# Designing a minibinder against an Ericales FBD domain-containing protein

The target was an FBD domain-containing protein from Ericales.

Target sequence, possibly a single domain of the protein: MVPIFVSLLYWQKLKIFEARISPDVGCLVISQLADWCKNMTEIRLHGSVLMEREVTCLVEGLSGLKILDVCESTLSCAALGIMLDGRLKCVREINVLHCKFVGNNGEDARADYLDFRVFRDEMLEKACGMKSLKKFVHCLEGTCLHCKNRSSENK

Starting binder sequence: SKLSPEEREALFEEVADYQGKATLEMLKSGELRGEFEPEDEPELTAETLKKGYLEFFRRNSDELVELVISYYRRAQQ

Here is the predicted structure of the unmutated complex.
Amino acid sequence: MVPIFVSLLYWQKLKIFEARISPDVGCLVISQLADWCKNMTEIRLHGSVLMEREVTCLVEGLSGLKILDVCESTLSCAALGIMLDGRLKCVREINVLHCKFVGNNGEDARADYLDFRVFRDEMLEKACGMKSLKKFVHCLEGTCLHCKNRSSENK
Amino acid sequence: SKLSPEEREALFEEVADYQGKATLEMLKSGELRGEFEPEDEPELTAETLKKGYLEFFRRNSDELVELVISYYRRAQQ
């Protein structure tokens, strides 16, 4: 895997950023986008790993985003809570479809049905409370065949 | 530890050349994508990207530059 650092000279007018970022450079990349790409409205980080630190950088630095798409990523449970805590004042769409959710130890949040149900209900309530949010794309409410098949894909 | 000014500049040249080419390859493959307004769309070549990375190294703190260099060195393994 080759980490990418955005060339500041040519990216300041960026409107849409799409990339897969690794966790060891995530905050660096996000903070550079926040510092230099003031006009950005849409970010797509498909198949990425985003923990509390990366998402905190995102909501604090890119609060003007309209679309945040992190489908098929690995997220900590707390990171989703941060995405939905209201700091993204302009966001109209958040896409977390087919994400793997992990707890503090890296364990799959779906492994404990009761704990996951509490988590799901909390996140759906937070999303409903975000006035700008028009579309929350997820697979939290039922059995998702794509997410079930992930364990065979992790090999 | 710190390098002489000449050694530091040579390292920046080397890392910027690598990062510019790697960024261009990711843009070509679709692994990295950005969209701009039509009048703001830059010419992105290995040379222009290299110049952008050199400017990045010159503007940022030693700690941030050392972090980028550490990723370059790992990529060479």

All structures and binding changes here came from computational predictions for each variant, and none was measured.

## The loop before the strand, and helices 2 and 3

The first candidate carried L32→F, in a binder loop where the leucine rested against the target's I4 and F17. The replacement was predicted to be deleterious, so the starting design remained the current lead. The variant could not be placed reliably on the target, leaving no contacts to interpret. A rigid aromatic ring may have fitted poorly where leucine had sat.

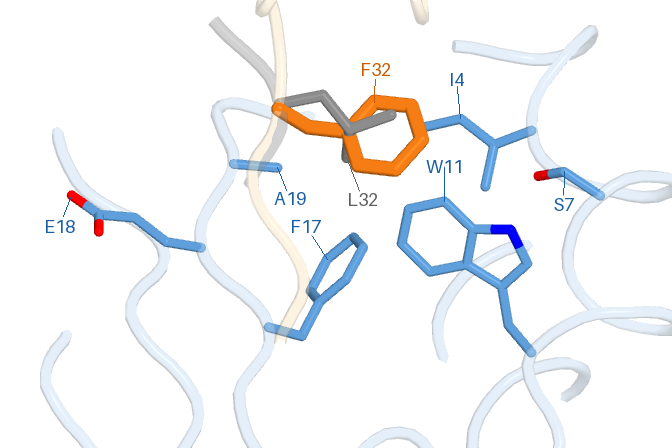
L32→F near the target's I4, W11 and F17, with the old side chain in gray, the new one in orange and target residues in blue. These views use one predicted model apiece and draw its polar contacts as dashes; the description keeps to bonds found in a majority of the models.

The next candidate combined L49→I and K51→E in helix 2 with L64→D and L67→I in helix 3. L49 had only grazed the target's S7 and W11, and K51 had no lasting partner. L64 lay against the target's L28, which L67 just reached. This candidate was predicted to bind much more tightly and became the current lead, with all four replacements carried forward.

I49 made a backbone hydrogen bond to the target's S7, and E51 hydrogen-bonded to its Y10. D64 still met the target's L28, while I67 covered both V25 and L28. Elsewhere, the binder's M26, F56 and R59 gained contacts with the target's P3, L28 and W36, respectively. The helices seemed to have settled more closely onto the target, though no single replacement could be credited.

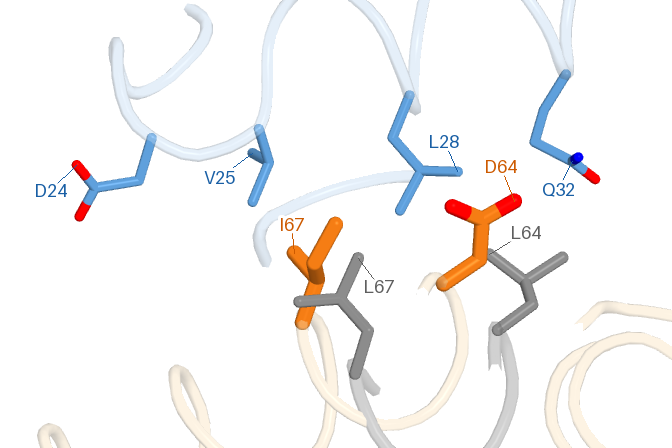
L67→I and L64→D beside the target's D24, V25, L28 and Q32.

E55→L changed a helix 2 glutamate that lightly brushed the target's L9 and W36. The predicted effect was strongly negative, and E55 was retained. No dependable model of the complex emerged, so the cause was uncertain. Despite its hydrophobic neighbors, this position may have been largely exposed to water, which would suit a charged side chain.

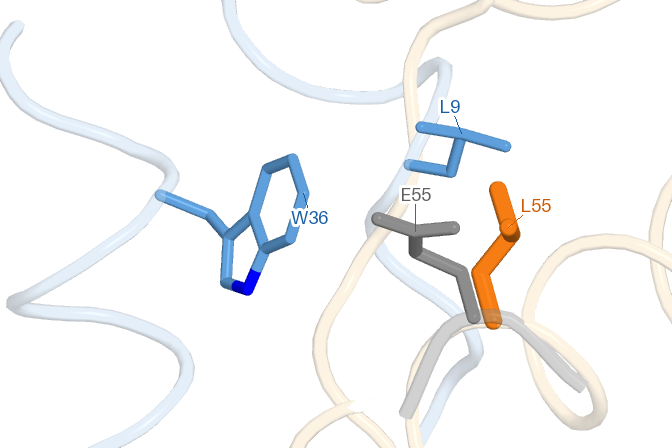
E55→L, overlaid on the earlier design's pose, with the target's L9 and W36.

In helix 3, I67→F replaced the isoleucine lying against the target's V25 and L28. This was predicted to boost binding, and the candidate became the current lead. F67 kept both partners and also reached the target's I4. The larger ring probably helped by bridging the target's N-terminal segment and the hydrophobic patch around L28. That apparently outweighed the loss of binder Y71's packing against target V2 and of binder R74's salt bridge to target D24.

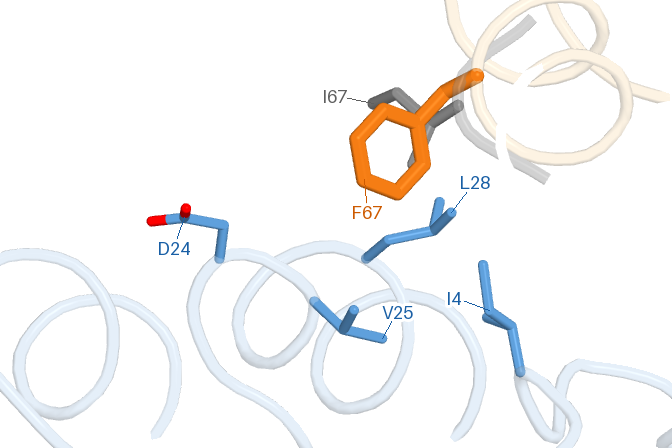
I67→F among the target's I4, D24, V25 and L28.

## Helix 1 and the loop after the strand

A22→V added two methyl groups to a helix 1 alanine that sat against the target's P3. The candidate was predicted to bind far more weakly and was dropped. V22 still touched P3, but the binder's Q19 and T23 lost their packing against the target's P3 and F5, and binder I49 lost its hydrogen bond to target S7. The branched side chain likely acted as a wedge where alanine had allowed a close approach.

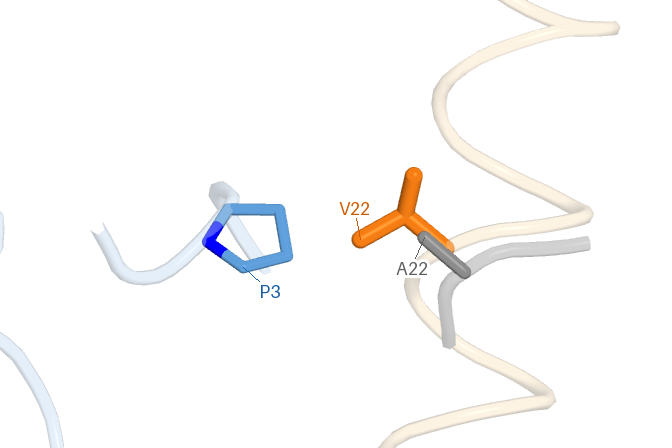
A22→V next to the target's P3.

In the loop following the binder's strand, P42→H replaced a proline that leaned on the target's Y10. It was predicted to be strongly deleterious, so the proline stayed. H42 found no stable partner. In helix 1, Q19 and A22 came away from the target's P3, and T23 shifted from the target's F5 to I4. Proline both restricts the backbone and packs well against aromatic rings, so losing it may have altered how the whole binder sat.

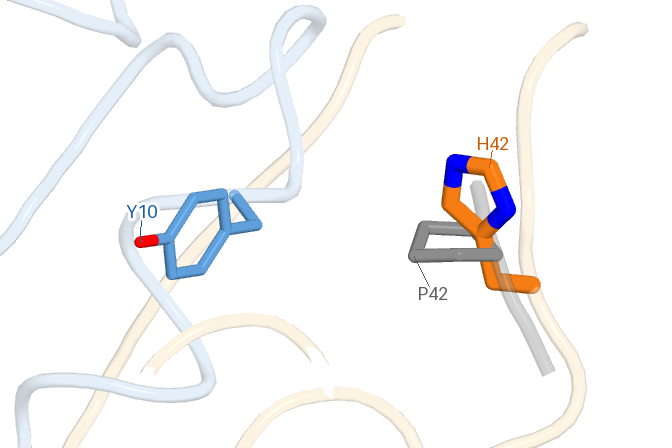
P42→H with the target's Y10.

T23→V swapped a hydroxyl for a methyl on a helix 1 residue that contacted the target's F5. The replacement was predicted to diminish binding sharply and was not kept. V23 still met F5, and binder Y71 gained a contact with target V2, but the binder's M26 and A75 lost the target's V2 and M1, respectively. The target's N-terminus seemed to have shifted, although these modest changes did not readily explain so large an effect.

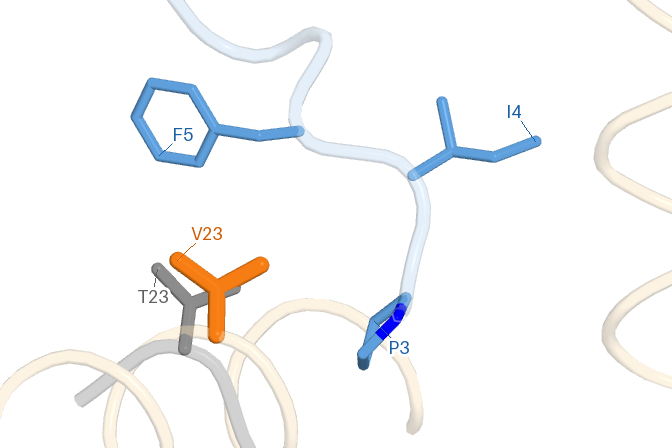
T23→V alongside the target's P3, I4 and F5.

## The strand and helix 2, around the target's Y10 and W11

G34→V put a side chain on a strand glycine that had only skimmed the target's W11, L14 and I16. The predicted effect was positive, and this candidate took over as the current lead. V34 nestled against W11 and L14, and binder E37 gained a backbone hydrogen bond with target K13. In helix 1, Q19 bonded to the backbone of the target's I4, and M26 reached its F5. Valine favors extended backbones, so it plausibly steadied the pairing of binder and target strands while filling a hydrophobic gap.

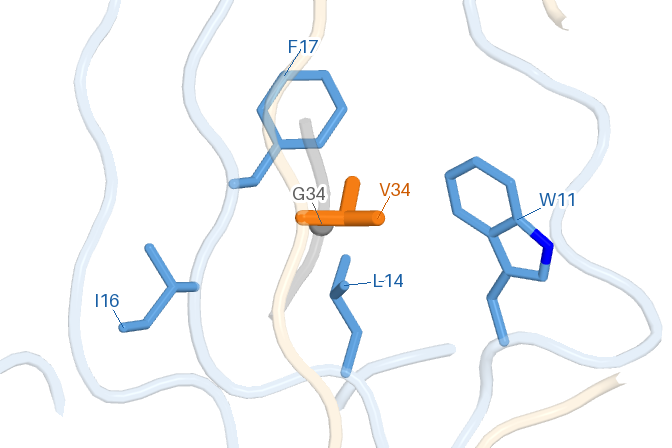
G34→V facing the target's W11, L14, I16 and F17.

E51→S shortened the helix 2 glutamate that both hydrogen-bonded to the target's Y10 and lay against it. The candidate was predicted to bind more weakly and was set aside. Serine hardly reached Y10, suggesting that a polar group was of little use on so short a side chain. The binder's R33 also lost its packing against target E18 and sat near target R44, a potentially repulsive pairing of positive charges.

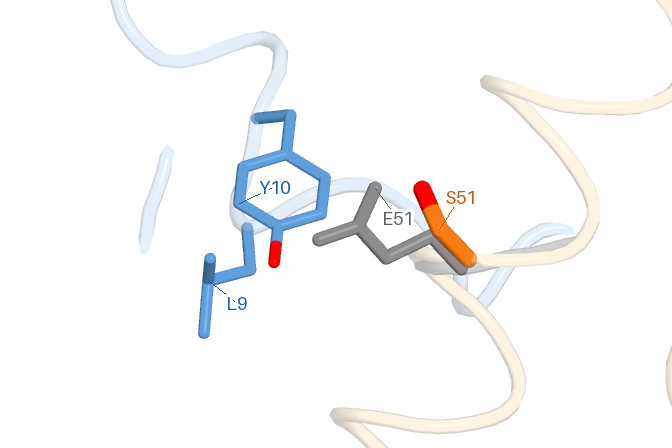
E51→S near the target's L9 and Y10.

At the same position, E51→F exchanged the glutamate, with its hydrogen bond and packing to the target's Y10, for an aromatic residue. This was predicted to be neutral, and the current lead kept E51. F51 lay against the target's L9 and Y10, so added nonpolar contact probably made up for the missing bond. Taken with the serine result, this suggested that reaching Y10 mattered more than carrying a charge.

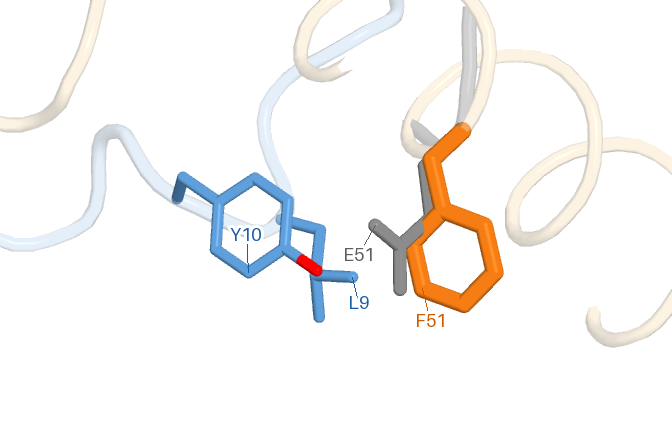
E51→F near the target's L9 and Y10.

V34→F enlarged the strand residue seated against the target's W11 and L14. The predicted effect was large and negative, and valine was retained. F34 kept those partners and added the target's L8 and F17. However, binder Q19 lost its hydrogen bond to target I4, binder E37 lost its packing on target K13, and binder E55 moved from target L9 to Y10. The binder's R33 gained a salt bridge to the target's E42 but also approached its R44. The ring was probably too large, making local contacts at the expense of the surrounding fit.

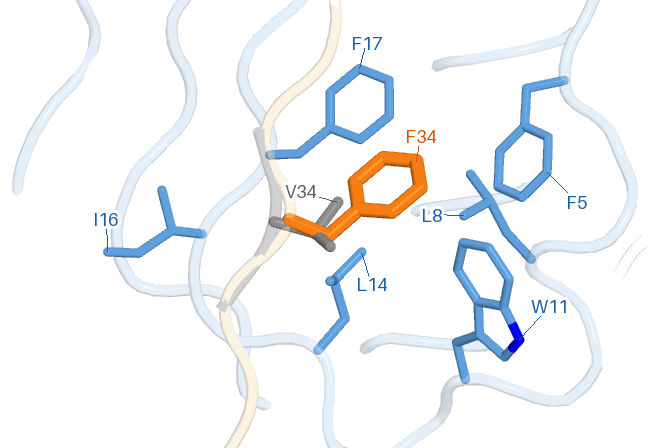
V34→F among the target's L8, W11, L14 and F17.

## Helix 1 and the paired strands

T23→D placed a charge in helix 1, where the threonine by now made only glancing contact with the target's P3 and F5. It was predicted to be deleterious and was not carried forward. D23 touched F5 and hydrogen-bonded to the backbone of target I4, while binder Y53 switched its hydrogen bond from I4 to F5. The binder's Q19 lost target P3, and its Y71 lost a bond to the backbone of target V2. Like valine here, aspartate appeared to disturb how the target's N-terminal segment lay.

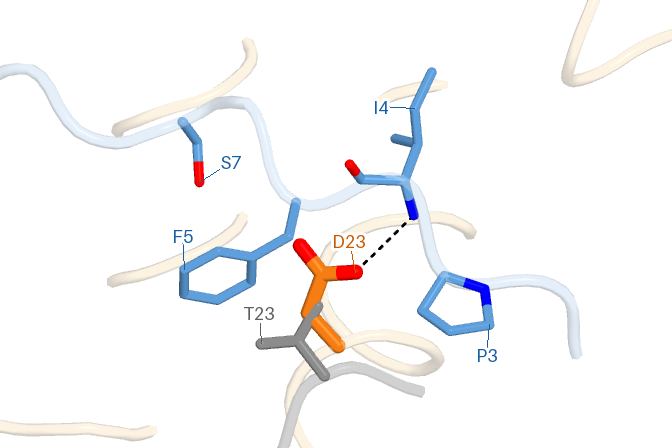
T23→D beside the target's P3, I4, F5 and S7.

Another candidate combined Y18→V, F36→W, E37→K and D64→F. Y18 in helix 1 had just brushed the target's M1, F36 in the strand covered its W11, K13 and L14, and D64 in helix 3 met its L28. E37, just past the strand, lay against the target's K13 and K15 and hydrogen-bonded to N39 and the K13 backbone. Together, the replacements were predicted to diminish binding greatly, and none was kept.

V18 rested on M1, and W36 and F64 kept their predecessors' partners, but K37 retained only a faint contact with K15. Binder D40 gained a salt bridge to target K13, while the binder's F56 and Y71 lost the target's Q32 and M1, respectively. A lysine placed beside target lysines was a plausible culprit, but it was never tested alone.

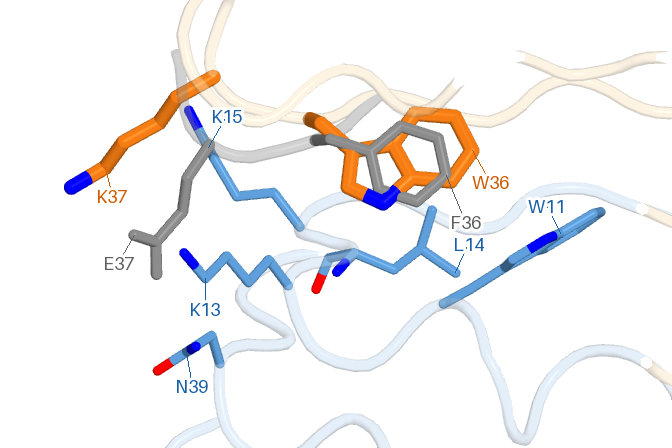
F36→W and E37→K with the target's W11, K13, L14, K15 and N39.

L27→Y altered a helix 1 leucine at the fringe of the target's W11. The candidate was predicted to bind more weakly, leaving the current lead unchanged. The tyrosine made no persistent contact with the target, and binder R33 again sat close to target R44. Beyond that possible repulsion, the contacts offered little explanation.

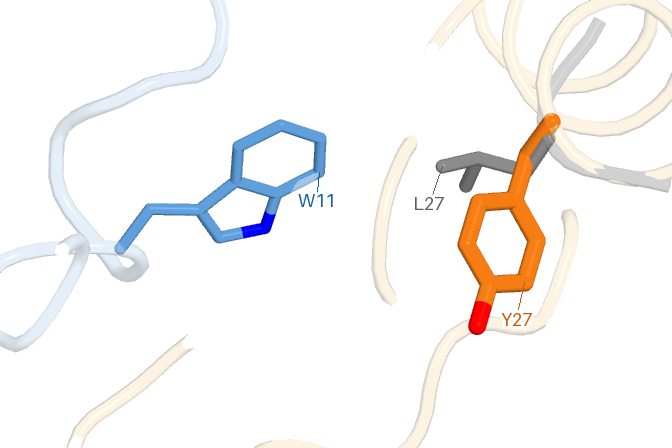
L27→Y near the target's W11.

V34→N put a polar residue of similar size in place of the valine touching the target's W11 and L14. It was predicted to be highly deleterious and was discarded. N34 reached the same partners, but binder E37 lost both its backbone bond and its packing with target K13. An amide is costly to bury, and asparagine is a poorer strand former than valine. With glycine and phenylalanine also faring worse, the site appeared to favor a medium-sized hydrophobic residue.

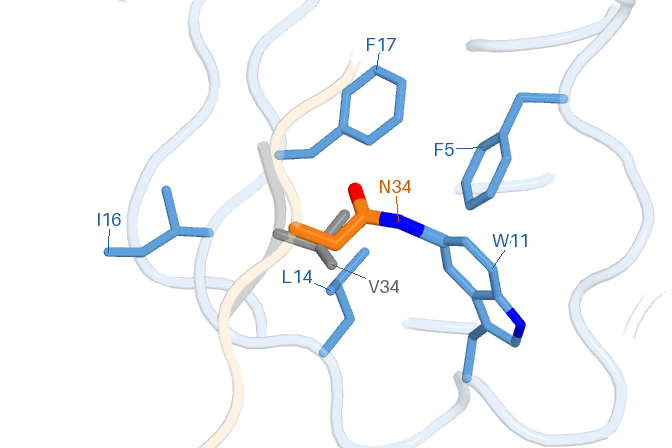
V34→N facing the target's W11, L14, I16 and F17.

## Along the target's N-terminal segment and strand

Y18→I and M26→F in helix 1 were tested together with E51→G in helix 2 and F67→W in helix 3. Y18 had grazed the target's M1, M26 covered its V2, P3 and F5, E51 engaged its Y10, and F67 spanned its I4, D24, V25 and L28. The predicted effect was strongly negative, and the set was rejected. No trustworthy binding arrangement was found. Crowding by the larger rings or a helix loosened by glycine could have contributed, but their effects could not be separated.

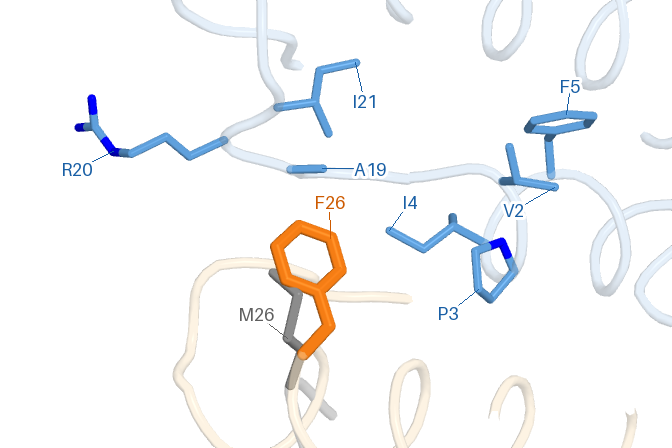
M26→F near the target's V2, P3, I4 and F5.

E35→A trimmed a strand residue that touched the target's I16 and formed backbone hydrogen bonds with its K15 and I16. The replacement was predicted to be neutral, so E35 stayed. Alanine preserved all of those interactions. This position probably contributed mainly through its backbone, with little need for the carboxylate.

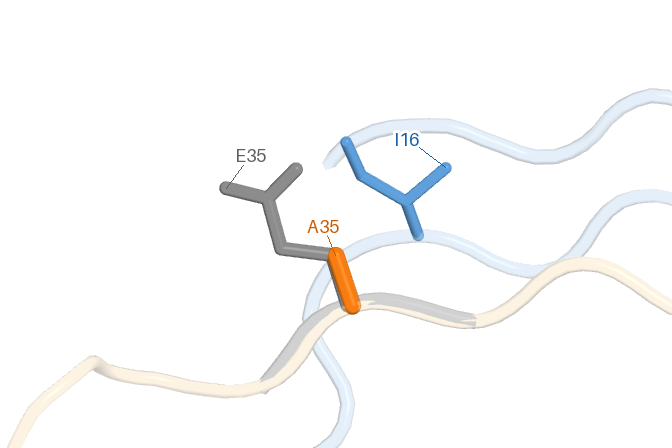
E35→A beside the target's I16.

L32→S changed the loop leucine, which in the current lead lay against the target's F5, W11 and F17. The candidate was predicted to bind much more weakly and was not adopted. S32 touched the target's F5 and A19 but neither W11 nor F17, although binder V34 picked up F17. The binder's Q19 and A22 lost target P3, its M26 lost target F5, and its R33 paired with target E42 while nearing R44. Serine was likely too small and polar for this aromatic cluster. Since phenylalanine had also fared poorly in the starting design, leucine's shape seemed to matter as well.

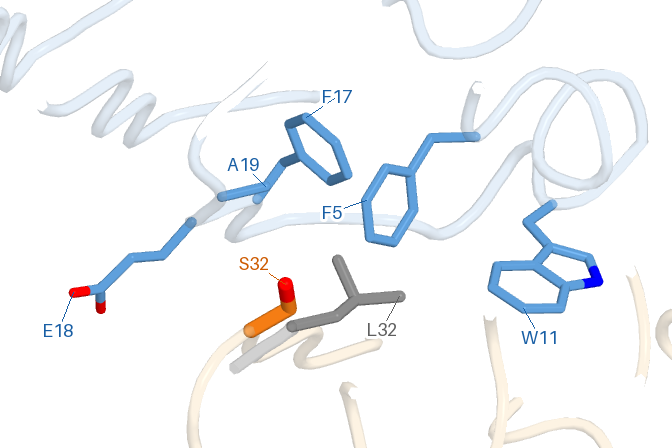
L32→S among the target's F5, W11, F17 and A19.

In helix 2, Y53→I replaced a tyrosine that lay along the target's I4, V6 and S7 and hydrogen-bonded to the I4 backbone. This was predicted to diminish binding, and the tyrosine was retained. I53 kept V6 and S7 but lost both interactions with I4, presumably because it lacked the ring's reach and the hydroxyl at its tip.

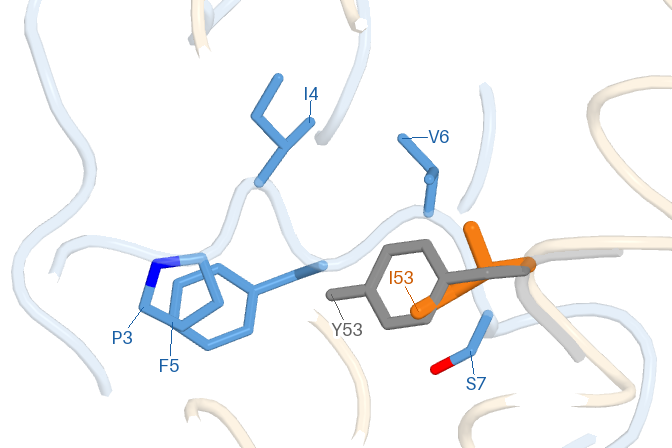
Y53→I along the target's I4, F5, V6 and S7.

## The whole interface

The best design overall was the candidate that introduced G34→V, which also carried L49→I, K51→E, L64→D and F67, reached through L67→I and then I67→F. Its interface was modelled with confidence, and it was predicted to bind much more tightly than the starting design.

Final binder sequence: SKLSPEEREALFEEVADYQGKATLEMLKSGELRVEFEPEDEPELTAETIKEGYLEFFRRNSDEDVEFVISYYRRAQQ

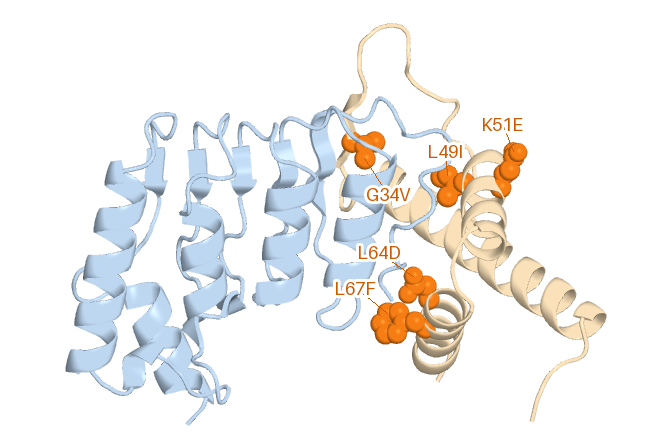
The final complex, with the target in pale blue, the binder in pale orange and side chains that differ from the start as orange spheres.

The predictions favored a binder that paired its backbone at R33, E35 and E37 with the target's K13 to E18 stretch, and covered the nearby hydrophobic surface with L32, V34 and F36. Medium-sized aliphatic side chains did best at positions 32 and 34, while position 35 tolerated alanine. Along the target's N-terminal segment, the preferred binder residues were a small A22, a threonine at 23 and a hydrogen-bonding Y53, with M26 and Y71 adding packing. An aromatic F67 linked that segment to the target's V25 and L28. The target's Y10 was best served by a proline at binder position 42 and a side chain at 51 long enough to reach it, either glutamate or phenylalanine.

The predictions disfavored extra bulk at binder positions 22, 27, 32 and 34, polar residues at 32 and 34, and leucine at 55. A positive charge at 37 was also suspect, though only from a combined test. New local contacts were no guarantee of tighter predicted binding, since several came with losses elsewhere in the interface.